A phenylalanine near the amino terminus of the target, GTP pyrophosphokinase, marks a largely helical site where hydrophobic side chains lie among charged ones. A 68-residue minibinder meets it with a loop and two helices. Every structure and binding outcome described here is computed rather than measured.

Target sequence: MNKSEQSMFELALSIAKKAHEGQYDKAGVVYIKHPLFVASLVDTQEEKAVALLHDVLEDSPYTAEELILAGLPETVVTAVQVLTKKKGQDYQQYLELVKSNPIARCVKLADLKHNSDLSRLATITEKDLERFEKYKKAIDYLSM

Starting binder: QRRRRPNGVPPFSDEQMRLIERVMAEILEEALEGARSGEDAERIRRMVADFLRALRAQNARVRALAAQ

Backbone model:
């Protein structure tokens, strides 16, 4: 891994830390564990950077312009923007845009597979099963 | 599935793991400043330790599969 890729990883991790500061999941675990697990499931260093940042635009005041000014490549920032579903955006249209971006597609597949791990739940409800059916359909679509 | 199988290559390099551990240590220090009791502090420490153990276990699983 070259210095530019190492610098990109470190920068993305630093931004993700700041963006998710004080955020926790339903189990009370620091939220940053989620982007780190997603990053562990993808291959390229650009994909790992996007995985680390994939919720930053949704869950924090960061803007795409701030990510570019911090030094992230446009390819990374564009994929993060694609992964950030806009209010009112049709879900199938969102998935079409994600599928068309190779980096966003890989990160979204990893995100869905991580979120579909039923072994993480003590009890499985009907709402959980409905949510996992939606995830399975999205995984199938993005895999075609 | 098939697109995610670089054999014998862990998800994070040793250098990347060191960066992750440094970031998690900073998060732990910040969280401990808000701890209300020794029991609360121990819960927070265990949460961070368990997360790092899980992440390292994922690297180990990838290496074990590649060795077969």
């Amino acid at each position: 891994m070259n210095k530019s890729e190492q610098s990109m990883f470190e920068l993305a991790l630093s931004i993700a830390k700041k963006a998710h500061e004080g955020q926790y999941d339903k189990a009370g675990v620091v939220y940053i564990k989620h982007p780190l697990f997603v990053a562990s499931l993808v291959d390229t260093q650009e994909e790992k950077a996007v995985a680390l940042l994939h919720d930053v635009l949704e869950d924090s005041p960061y803007t795409a312009e701030e990510l570019i000014l911090a030094g992230l490549p446009e390819t990374v920032v564009t994929a993060v923007q694609v992964l950030t579903k806009k209010k009112g955006q049709d879900y199938q249209q969102y998935l079409e845009l994600v599928k068309s971006n190779p980096i966003a597609r890989c990160v979204k597949l990893a995100d869905l597979k991580h979120n579909s791990d039923l072994s993480r739940l003590a009890t499985i409800t009907e709402k959980d099963l409905e949510r996992f059916e939606k995830y399975k359909k999205a995984i199938d679509y993005l895999s075609m | 599935q098939r697109r995610r199988r670089p054999n014998g290559v862990p998800p994070f390099s040793d250098e990347q793991m060191r960066l992750i551990e440094r970031v998690m240590a900073e998060i732990l220090e910040e969280a401990l400043e808000g701890a209300r009791s020794g029991e609360d502090a121990e819960r927070i420490r265990r949460m961070v330790a368990d997360f790092l153990r899980a992440l390292r276990a994922q690297n180990a699983r990838v290496r074990a599969l590649a060795a077969q």

## Trial 1: position 27

The swap is isoleucine 27 to valine in the binder's first helix, where isoleucine rests against target Lys17 and Ile32. The variant ranks higher and becomes the running best. Valine keeps both partners and adds target Val30, while binder Leu19 and Met24 gain contacts, suggesting that a smaller side chain lets the helix settle closer.

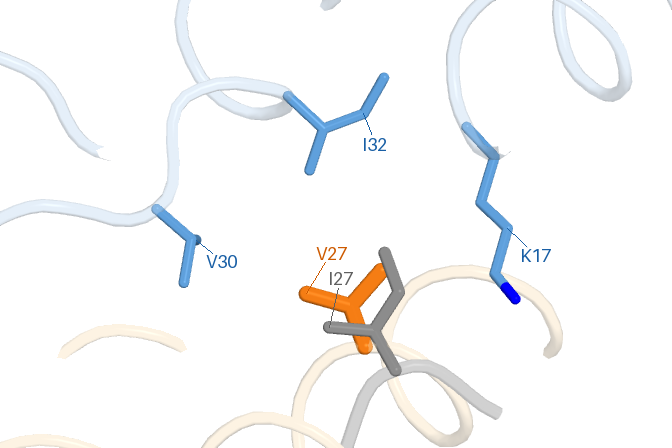
Isoleucine 27 (old side chain, gray) to valine (new, orange), with target Lys17, Val30 and Ile32 (blue). Each close-up shows one of several predicted models, with close polar atoms joined by dashes; only those that persist from model to model count as bonds in the text.

## Trial 2: position 58

Glutamine 58 to histidine alters a second-helix residue that grazes target Ser40. Predicted affinity is essentially unchanged, and glutamine stays. Histidine also only brushes Ser40, probably too lightly to matter.

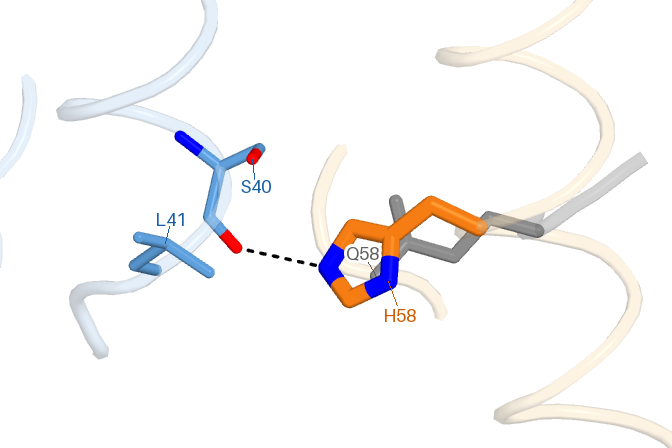
Glutamine 58 to histidine, with target Ser40 and Leu41.

## Trial 3: positions 15 and 51

This trial pairs glutamate 15 to glutamine with phenylalanine 51 to glutamine. Glu15, in the first helix, touches target Gln6; Phe51, in the second, touches target Lys33 and Leu36. The calculation favors the pair, and both are carried forward. Gln15 keeps its partner, Gln51 meets target Val29 and Lys33, and the binder's loop gains contact with target Leu41, Val42 and Asp43. This comparison alone cannot divide the credit.

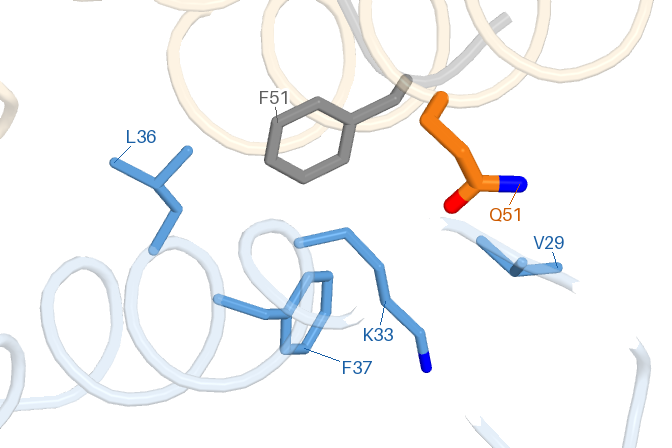
Phenylalanine 51 to glutamine, with target Val29, Lys33, Leu36 and Phe37.

## Trial 4: position 51

Glutamine 51 to phenylalanine reverses the swap beside target Val29 and Lys33. The variant scores below the running best, so glutamine remains. The ring regains target Leu36 but leaves Val29, and binder Pro10 loses a backbone hydrogen bond to target Lys48. This isolates a preference for glutamine, perhaps because a flexible polar side chain fits better beside Lys33.

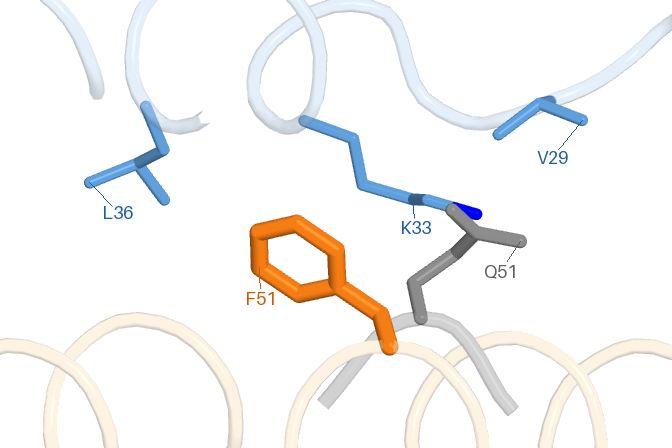
Glutamine 51 to phenylalanine, with target Val29, Lys33 and Leu36.

## Trial 5: positions 8 and 55

Glycine 8 to serine accompanies leucine 55 to lysine. The loop glycine skims target Asp43, and the second-helix leucine lies against target Leu36 and Phe37. Predicted affinity decreases sharply, and neither swap is kept. Neither new residue holds a steady target contact. Placing a charge against a hydrophobic patch is a plausible cause, although losing glycine's flexibility may contribute.

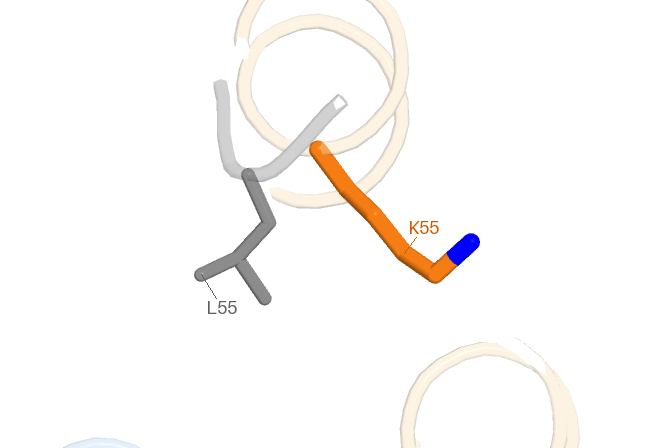
Leucine 55 to lysine, with the old binder laid onto the new pose and no target residue near enough to draw.

## Trial 6: positions 24 and 31

The first helix receives methionine 24 to arginine and alanine 31 to isoleucine. Methionine lightly contacts target Val30, Ile32 and Leu36, while alanine just reaches target Tyr24. The variant ranks far lower and is set aside. Its placement is too uncertain to assign contacts. Arginine may be ill suited to these nonpolar neighbors, or isoleucine may crowd Tyr24.

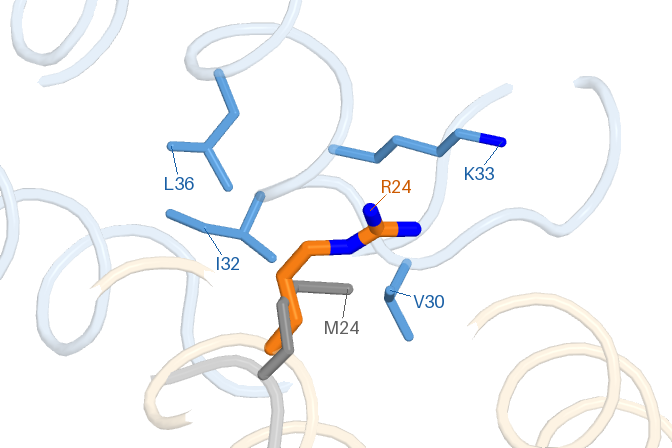
Methionine 24 to arginine, with target Val30, Ile32, Lys33 and Leu36.

## Trial 7: positions 24 and 47

Methionine 24 to glycine removes the same lightly touching side chain, while methionine 47 to tyrosine changes a second-helix contact with target Val29 and Val30. The pair is strongly disfavored by the calculation and is dropped. The binder shifts, Gly24 has no stable partner, and Tyr47 meets target Ala27 and Val29. Glycine may weaken the helix, the ring may displace the binder, or both.

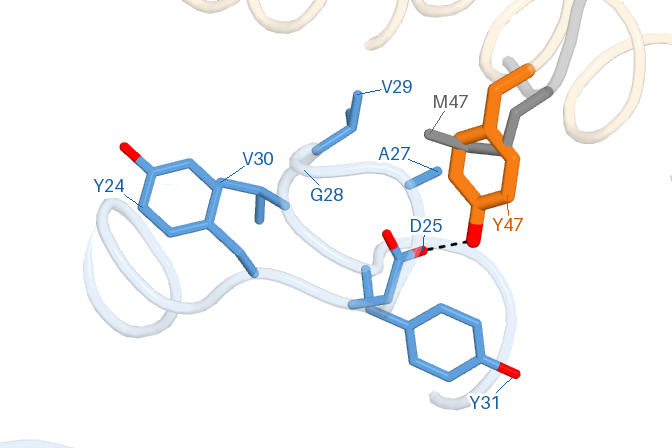
Methionine 47 to tyrosine, with target residues including Ala27, Val29 and Val30.

## Trial 8: position 58

Glutamine 58 to valine replaces a side chain that now leans on target Phe37. The two designs rank about equally, and the running best stands. Valine makes only glancing contact with target Phe37 and Ser40, consistent with a peripheral, tolerant position.

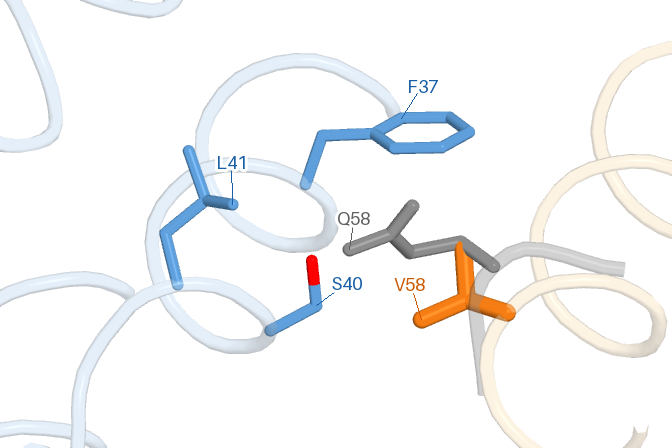
Glutamine 58 to valine, with target Phe37, Ser40 and Leu41.

## Trial 9: position 20

Isoleucine 20 to lysine changes a first-helix residue nestled against target Phe9 and Leu36. The swap is predicted to destabilize the complex severely and is not retained. No reliable binding arrangement emerges. The likely cost is burying a charged amine among hydrophobic side chains that cannot replace its surrounding water.

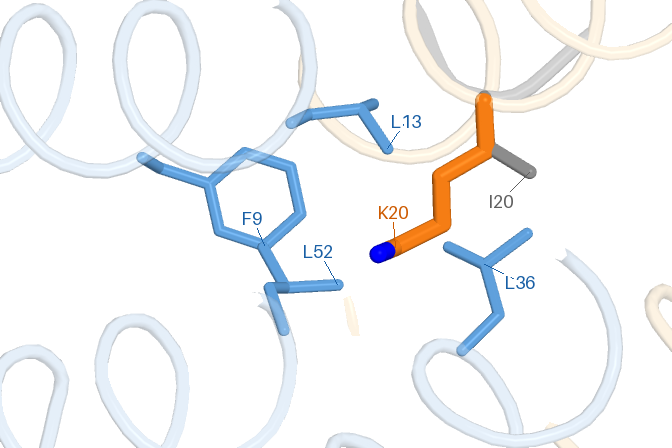
Isoleucine 20 to lysine, laid onto the earlier design's pose, with target Phe9, Leu13, Leu36 and Leu52.

## Trial 10: position 23

Valine 23 to leucine lengthens a first-helix side chain touching target Leu13 and Lys17. Predicted affinity decreases, so valine stays. Leucine keeps those partners and reaches target Ile32, but binder Val27 loses its own contact with Ile32. The extra bulk appears to compete with a neighbor for the same surface.

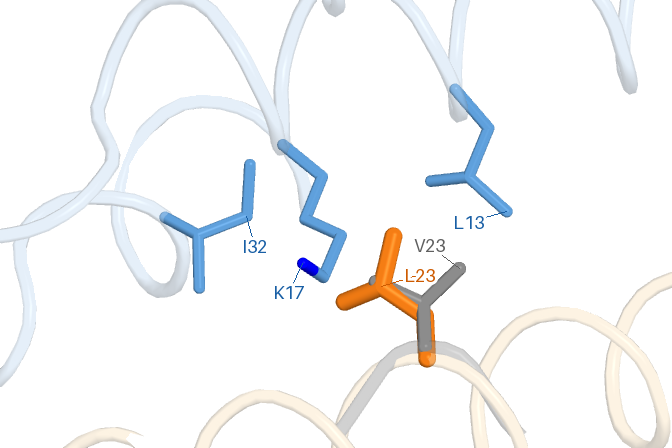
Valine 23 to leucine, with target Leu13, Lys17 and Ile32.

## Trial 11: position 30

Glutamate 30 to arginine reverses a first-helix charge. The glutamate forms a salt bridge with target Lys17 while lying against the like-charged target Glu21. Arginine scores far below the running best and is discarded. It bridges to Glu21 instead, and the binder's loop loses its packing on target Leu41 through Asp43. Pairing with Lys17 seems to matter more than relieving repulsion from Glu21.

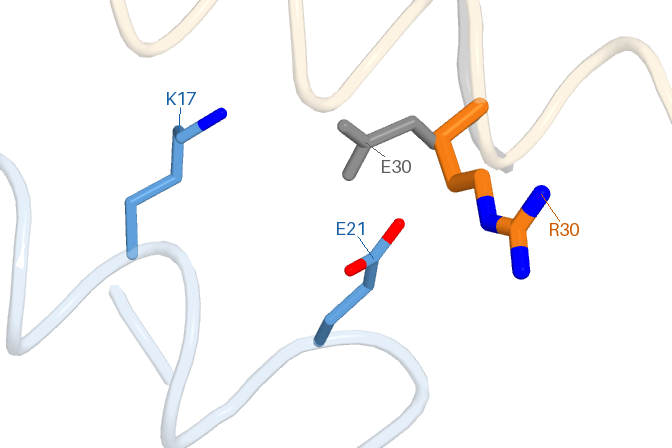
Glutamate 30 to arginine, with target Lys17 and Glu21.

## Trial 12: positions 13 and 19

Serine 13 to tyrosine comes with leucine 19 to isoleucine. The loop serine brushes target Met1, and the first-helix leucine contacts target Glu10. The combination ranks much lower, and neither swap is adopted. Without a dependable pose, contacts cannot explain the result; a bulky ring in the loop or branching near the helix backbone could be responsible.

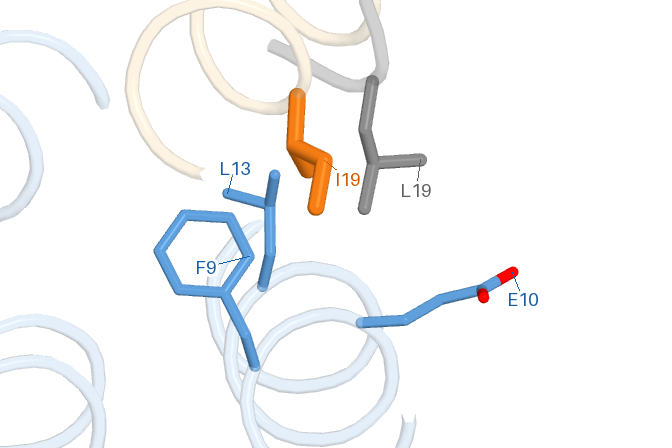
Leucine 19 to isoleucine, laid onto the earlier design's pose, with target Phe9, Glu10 and Leu13.

## Trial 13: positions 7 and 47

Asparagine 7 to histidine is combined with methionine 47 to valine. The loop asparagine has no consistent partner, whereas methionine covers target Val29 and Val30. The calculation disfavors the pair, leaving the running best unchanged. His7 remains unengaged, and Val47 scarcely reaches target Gly28, Val29 and Val30. Valine's shorter reach is the likelier cause, though it is not tested alone.

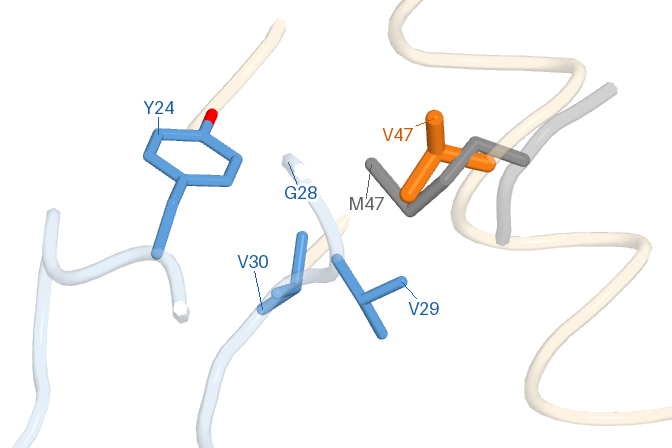
Methionine 47 to valine, with target Tyr24, Gly28, Val29 and Val30.

## Trial 14: position 10

Proline 10 to serine alters a loop residue that touches target Asp43 and hydrogen-bonds through its backbone to target Lys48. Predicted affinity increases, and serine joins the running best. It preserves both interactions and adds hydrogen bonds to the backbone of target Val42 and Asp43, while binder Gly8 also bonds to the Asp43 backbone. Serine offers a backbone NH and a hydroxyl that proline lacks, which probably allows this pairing.

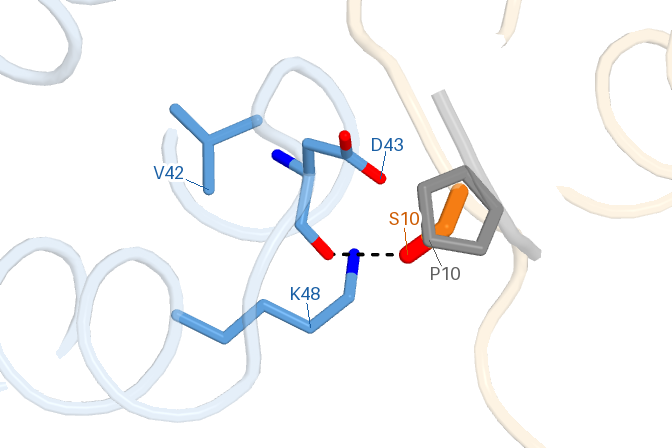
Proline 10 to serine, with target Val42, Asp43 and Lys48.

## Trial 15: positions 12 and 31

The swaps are phenylalanine 12 to arginine and alanine 31 to lysine. The loop phenylalanine sits among target Phe9, Ala39, Ser40 and Lys48, and alanine grazes target Tyr24. The variant scores far lower and is not carried forward. Its position on the target is unresolved. Losing an aromatic anchor could explain this, but the new lysine may share the blame.

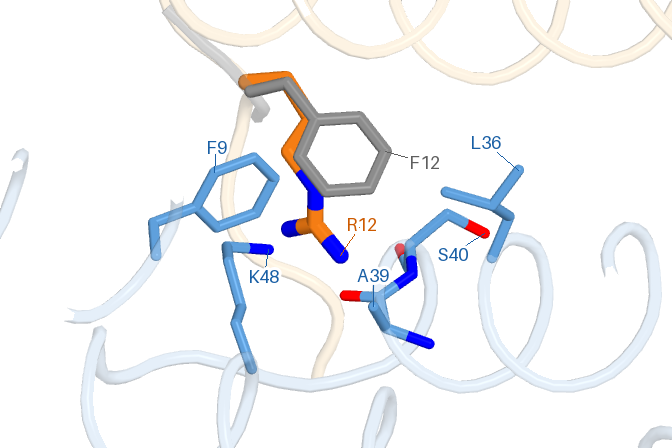
Phenylalanine 12 to arginine, laid onto the earlier design's pose, with target Phe9, Leu36, Ala39, Ser40 and Lys48.

## Trial 16: position 19

Leucine 19 to histidine changes a residue now touching target Phe9, Glu10 and Leu13. The calculation shows no clear preference, and leucine is retained. Histidine keeps Glu10 and Leu13 but leaves Phe9. A polar ring may be acceptable because this position borders an acidic side chain.

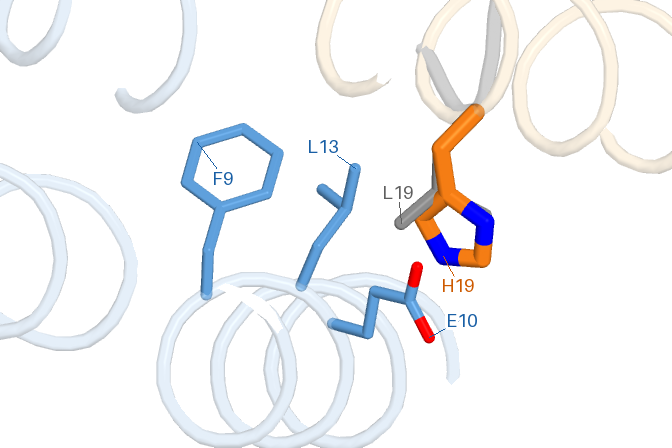
Leucine 19 to histidine, with target Phe9, Glu10 and Leu13.

## The resulting design

The overall best comes from trial 14 and carries Ser10, Gln15, Val27 and Gln51. It ranks far higher than the start, and its interface is confidently predicted.

Final binder: QRRRRPNGVSPFSDQQMRLIERVMAEVLEEALEGARSGEDAERIRRMVADQLRALRAQNARVRALAAQ

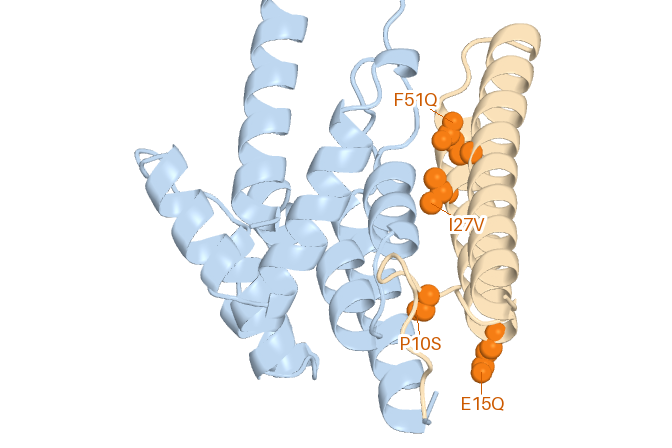
The final complex, with the target pale blue, the binder pale orange and side chains that differ from the start as orange spheres.

The predictions favor a binder whose hydrophobic Phe12 and Ile20 meet target Phe9, with compact valines at 23 and 27 and an acidic residue at 30 paired with target Lys17. In the loop, they favor serine at 10, bonded to the target's backbone. In the second helix, they prefer glutamine to phenylalanine at 51. Nonpolar binder Met24, Met47 and Leu55 also appear worth keeping, although the evidence for them, as for Phe12, comes from paired swaps. Binder position 19 tolerates histidine, and 58 accepts histidine or valine. The predictions argue against charges facing the hydrophobic surface, extra bulk at 23 and a positive charge at 30.